The target was a chemotaxis signal transduction protein from the cyanobacterium Chamaesiphon, possibly a single domain of it. The site was a largely hydrophobic surface formed by strands, neighbouring loops and a short stretch of helix.

Target sequence: MSVTTSLPTKRSTRTTGEMFLRFQLDKQTCAVVPMLQTQEAVIIPAGRVSVIPNLPSCVLGLFNRRSSLLWLVDLPEILGLEPIDRYAHSYDVALLKVGQTPLAVAVRSIQGVVRFNKEEIRSPIGSFNPAFTPYLSGWILQEQELVLVLDPEAIINAKMFGQNG

Starting design, a 78-residue minibinder: MNFFEERYEFSNDVLKLFESGASEEEFKKLAKKYKEKFKKLKEEGKVPDSFDPKIFVINVFIAVGKRYGNYKVIIFLN

On the target, the site included strand residues L62, L69, W71 and T101 to L103, loop residues I52 to P56 and M160 to Q163, and helix residues I156 and N157. Nothing was measured in the laboratory: all structures and effects on binding were a model's predictions. Each variant carried mutations in the binder and was compared with the best design so far, called the reference.

## Variant 1: F4Y

F4Y, in helix 1, ranked lower than the starting design, which remained the reference. The mutation added a hydroxyl to an aromatic ring. Neither design could be placed reliably on the target, so contacts could not explain the result.

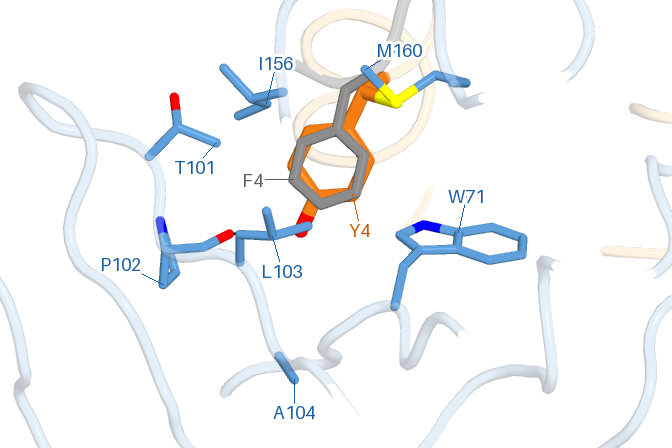
F4Y, with the old side chain in gray, the new one in orange, and target residues including W71, L103 and I156 in blue. In every panel, a dashed line is a polar contact in that particular model; some don't hold up in repeat predictions, and the text doesn't count them.

## Variant 2: V64Y+R67M

V64Y+R67M, both in helix 3, was predicted to be damaging and was dropped. A small branched side chain became a large ring, and a positive charge was removed. With the binding mode still uncertain, the cause remained unknown.

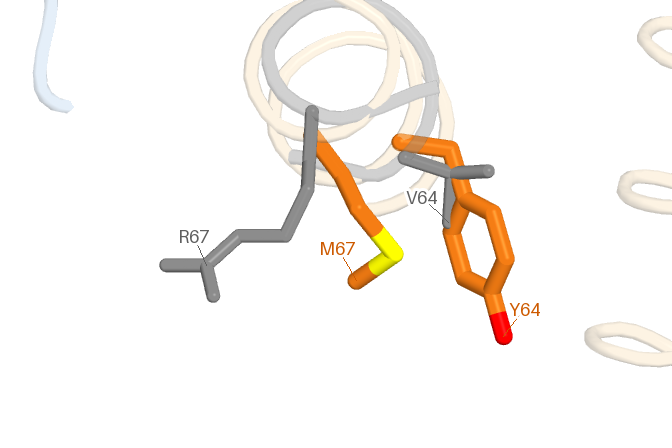
V64Y+R67M, with the earlier binder overlaid on the new pose and no target residue near enough to draw.

## Variant 3: N2I+S11W

N2I+S11W, in the opening loop and helix 1, ranked about level with the reference and was not kept. Both mutations replaced polar side chains with more hydrophobic ones, but the binder's position on the target stayed unresolved.

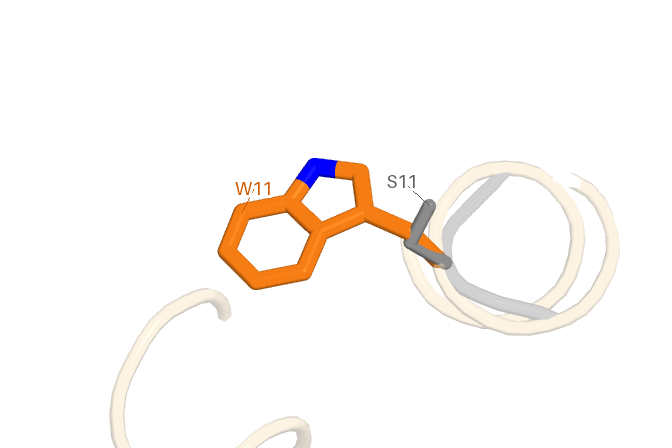
S11W, with the earlier binder superimposed on the new pose and no target residue within drawing range.

## Variant 4: R7M

R7M, in helix 1, was predicted to be advantageous and became the reference. The binder now had a well-defined placement, in which its M7 lay against target W71 and formed a backbone hydrogen bond to it. Methionine is long and flexible like arginine but uncharged, so it was probably easier to bury on this hydrophobic surface.

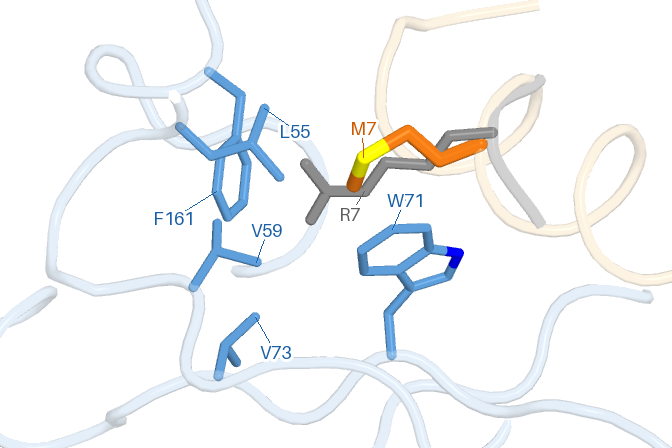
R7M among target residues L55, V59, W71, V73 and F161.

## Variant 5: F4S+F51L

F4S+F51L ranked far worse than the R7M reference. Binder F4 had nestled among target W71, T101, L103, I156 and F161, while binder F51, in a loop, had rested on target L55. After the mutations, the binder could no longer be placed with confidence. Serine would leave most of the space of a phenyl ring empty, a plausible cause, although the contribution of F51L could not be separated.

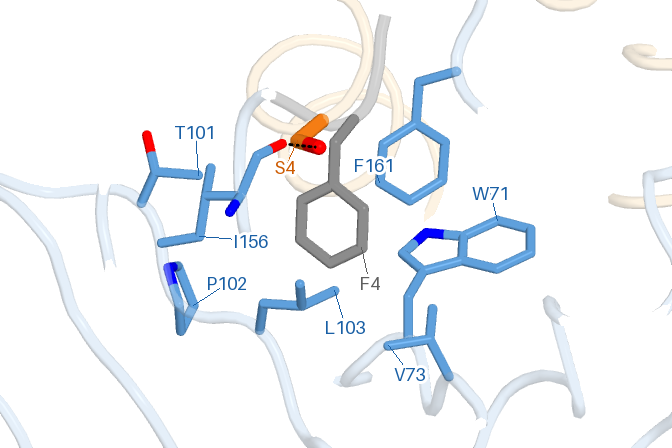
F4S with target residues including W71, T101, L103, I156 and F161.

## Variant 6: F56W

With F56W, in helix 3, predicted affinity was lower. The tryptophan met target I52, L55 and W71, just as the phenylalanine had, and binder F3 even gained a contact with target L55. The contacts therefore did not explain the loss, though the larger ring may have fitted the same space less comfortably.

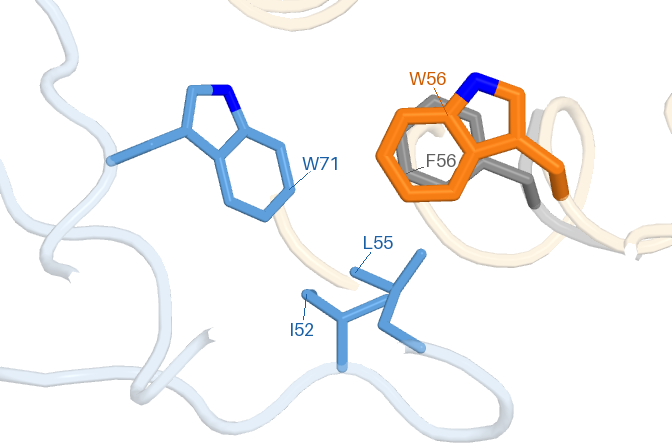
F56W beside target I52, L55 and W71.

## Variant 7: P48G

The loop mutation P48G was predicted to be tolerated, leaving the reference unchanged. The proline had leaned on target P56, whereas the glycine made a backbone-to-backbone hydrogen bond with target G162. Binder F3 and V47 also reached target G162, and binder S50 hydrogen-bonded to target N164, but binder F51 lost its contact with target L55. A more flexible loop seemed to trade one set of interactions for another of similar value.

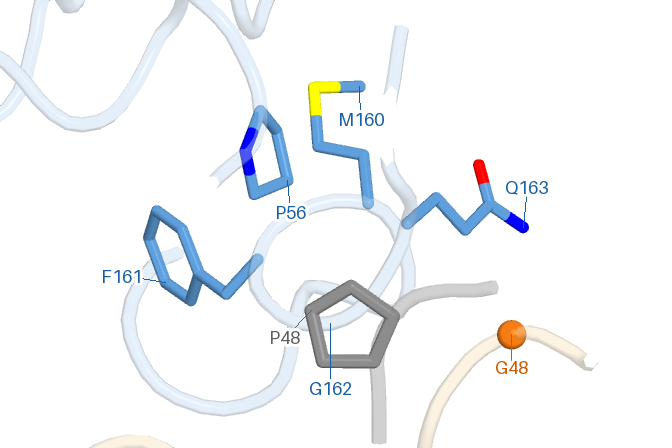
P48G with target P56 and M160 to Q163.

## Variant 8: K46E+V64F

K46E+V64F was predicted to be severely damaging. Binder K46, in a loop, had only grazed target F161 and G162, while binder V64 had sat against target L69. The variant had no dependable binding mode. Since the other variant with a ring at position 64 also ranked lower, crowding there was a reasonable guess, but the charge reversal could equally have contributed.

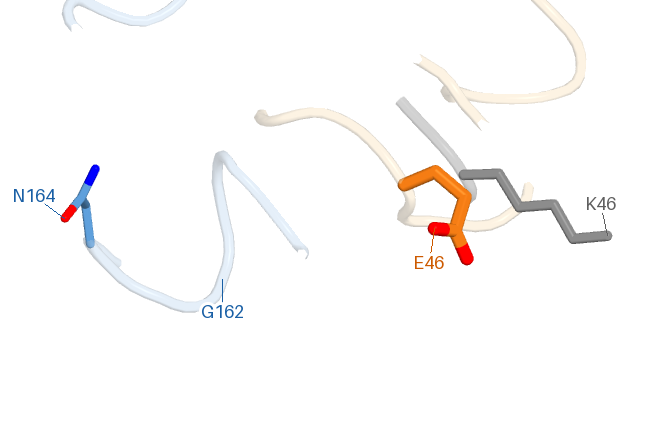
K46E near target G162 and N164.

## Variant 9: V60M

V60M, in helix 3, ranked lower than the reference. The valine had contacted target W71, and the longer methionine kept that contact while extending to target I52 and L62. Touching more of the target thus brought no benefit. One possible reason was the cost of holding a flexible chain still where a compact one already fitted.

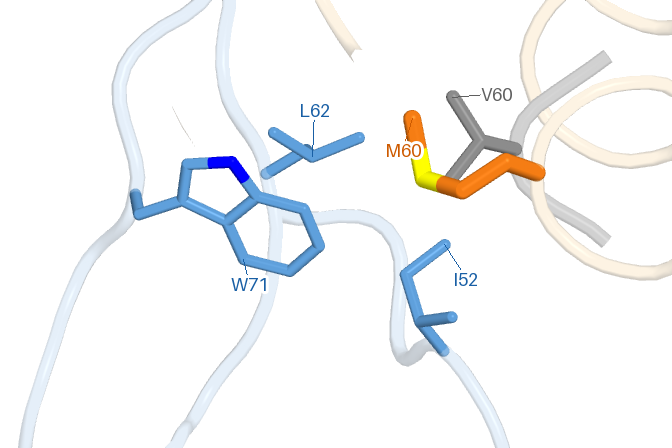
V60M alongside target I52, L62 and W71.

## Variant 10: N2D+F4H

For N2D+F4H, predicted affinity was lower. Binder N2 had hydrogen-bonded to target N157 and the backbone of target I156, but the aspartate, whose side chain lacks a hydrogen-bond donor, only brushed N157. The histidine stayed against target T101 and L103 and bonded to the backbone of target P102, yet lost the phenylalanine's contacts with target W71, I156 and F161. The new bond apparently did not offset these losses, though neither mutation was tried alone.

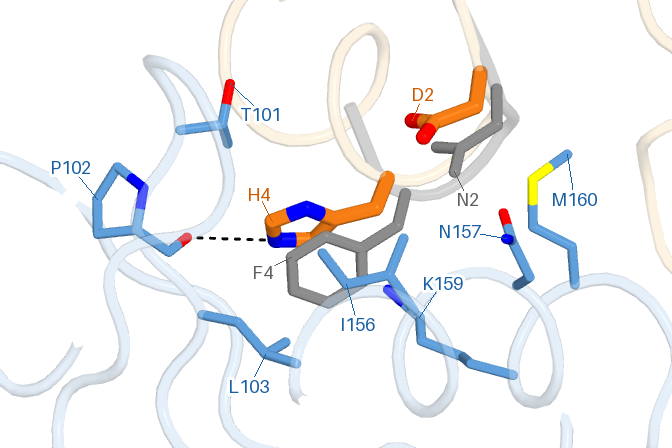
N2D+F4H with target residues including T101, P102, L103, I156 and N157.

## Variant 11: R67K

R67K, in helix 3, left the ranking essentially unchanged and was not adopted. The arginine had donated a hydrogen bond to the backbone of target R48, while the lysine made only glancing contact with target S50 and N64. This suggested that the bond had little net value, as is common when water can supply an equivalent partner.

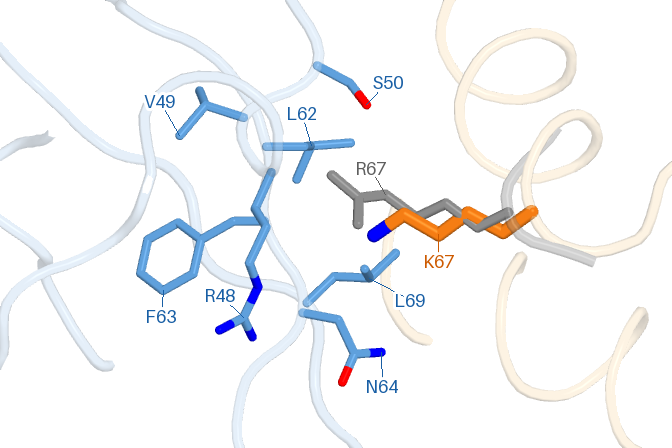
R67K with target residues including R48, S50 and N64.

## Variant 12: L15S

L15S, in helix 1, was predicted to be damaging. The leucine had covered target S68 and L69, but the serine scarcely reached L69. The effect spread along the helix: binder S11 lost its contact with target L62, and binder N12 lost both its packing and its hydrogen bond with target L69. A sizeable nonpolar side chain at position 15 probably helped seat this part of the helix.

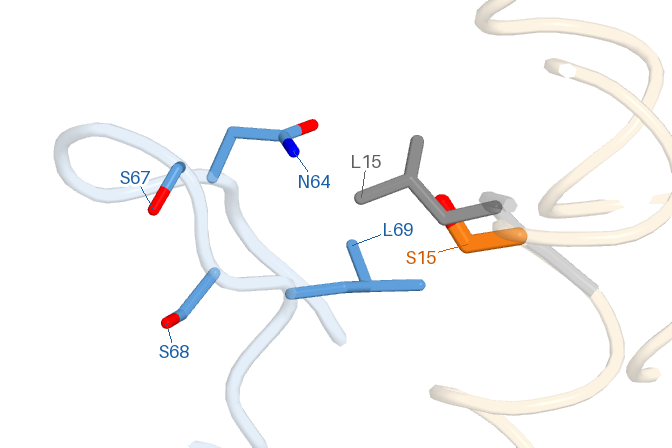
L15S near target N64, S67, S68 and L69.

## Variant 13: L15M

L15M was predicted to be tolerated, and the reference kept its leucine. Methionine preserved the packing against target S68 and L69, and binder R67 picked up a hydrogen bond to target N64. Taken with L15S, this suggested that hydrophobic bulk mattered more here than exact shape.

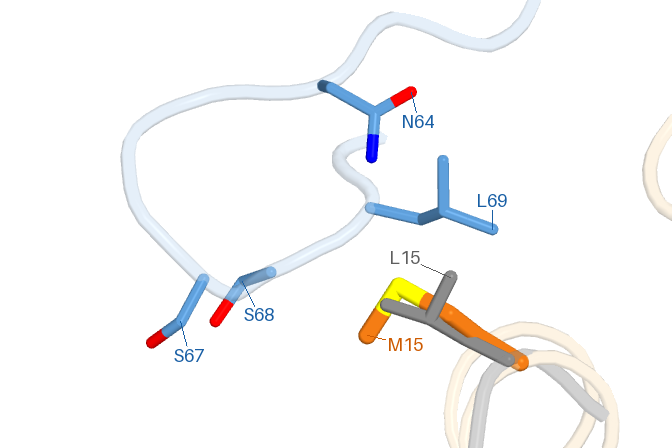
L15M near target N64, S67, S68 and L69.

## Variant 14: N12R

N12R, in helix 1, ranked about the same as the reference and was not carried forward. The asparagine had lain against target L69 and hydrogen-bonded to its backbone, whereas the arginine found no consistent partner. Binder S11 also lost its contact with target L62. These interactions appeared dispensable, which pointed to the leucine's own packing as the likelier loss in L15S.

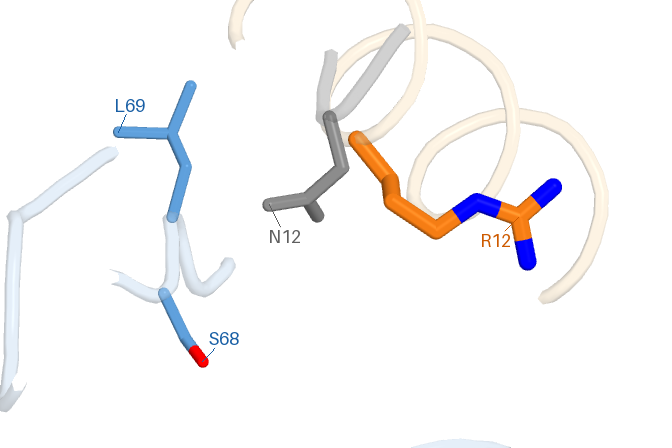
N12R beside target S68 and L69.

## Variant 15: N2S+Y8R

N2S+Y8R ranked far lower than the reference. Binder N2 had supplied hydrogen bonds to target I156 and N157, and binder Y8, in helix 1, had rested on target T101 and P102. The variant lost its reliable placement. Aromatic rings pack well against proline, so a charged, flexible arginine may have been a poor substitute, but shortening residue 2 could also have mattered.

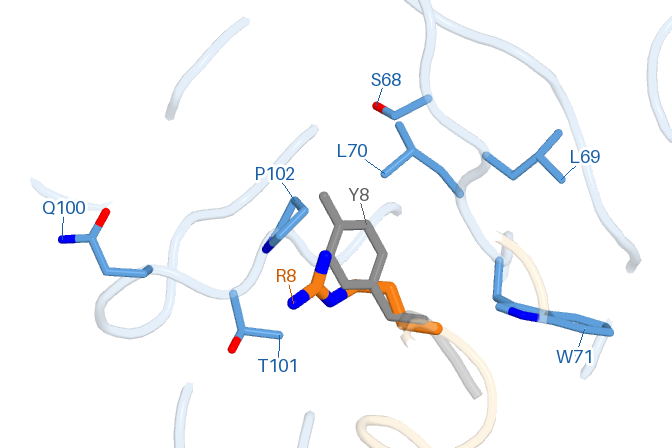
Y8R with target residues including W71, Q100, T101 and P102.

## Variant 16: V47A+R67L

V47A+R67L ranked far higher and became the reference, with R7M retained. At loop position 47, alanine skimmed target F161 and G162 much as valine had. At position 67, leucine gave up the hydrogen bond to target R48 and only lightly touched target S50 and L69.

Such faint contacts did not account for so large a gain. Removing a charge near a hydrophobic surface may have helped, which would fit the neutral result of lysine. However, uncharged methionine at 67 had ranked lower when paired with V64Y, and neither V47A nor R67L was tried alone, so the credit belonged to the pair.

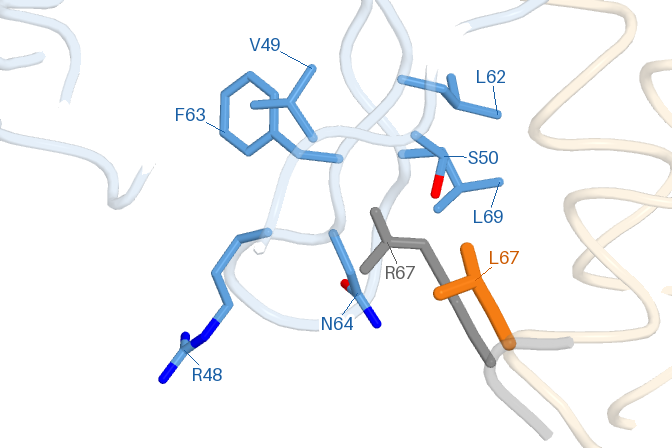
R67L with target residues including R48, S50, L62 and L69.

## Variant 17: P48F+N59D

With P48F+N59D, predicted affinity was about equal to that of the new reference, which stayed in place. The phenylalanine kept the proline's contact with target P56 and added target L55. In helix 3, the aspartate kept the asparagine's contact with target P53 and added a hydrogen bond to target N54. Meanwhile, binder F51 parted from target L55 and binder F56 from target I52, so gains and losses may have cancelled.

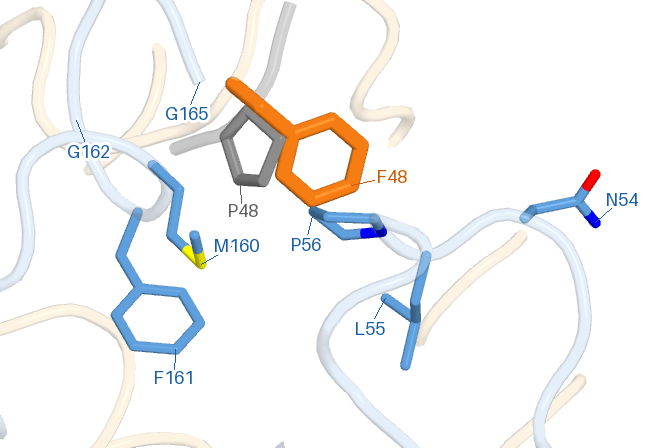
P48F with target residues including N54, L55, P56 and F161.

## The final design and what the predictions favored

The best design was R7M+V47A+R67L, which ranked far better than the start and had a confidently predicted interface.

Final sequence: MNFFEEMYEFSNDVLKLFESGASEEEFKKLAKKYKEKFKKLKEEGKAPDSFDPKIFVINVFIAVGKLYGNYKVIIFLN

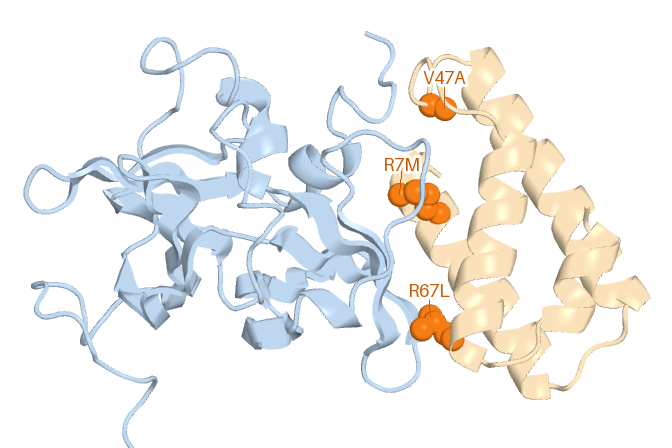
The whole final complex, with the target in pale blue, the binder in pale orange, and the side chains changed by R7M+V47A+R67L as orange spheres.

The predictions favored a well-fitted nonpolar face around target W71, built from binder F4, M7, F56 and V60, with binder S11 adding packing and a hydrogen bond. Methionine was preferred to arginine at position 7, phenylalanine to tryptophan at 56, and valine to methionine at 60. Every variant that replaced binder F4 ranked lower, including the lone change to tyrosine.

Around that centre, target L69 was suited by leucine or methionine at binder position 15 and was also covered by binder V64. Keeping valine at 64, asparagine at 2, tyrosine at 8 and phenylalanine at 51 looked prudent, although that evidence came only from paired mutations. Alanine at 47 and leucine at 67 were favored together, while binder positions 12, 48 and 59 accepted the substitutions tried.

The changes to avoid, according to the predictions, were polar or charged side chains at binder positions 4, 7 and 15, and extra bulk at 56, 60 and probably 64, even when it brought additional contacts.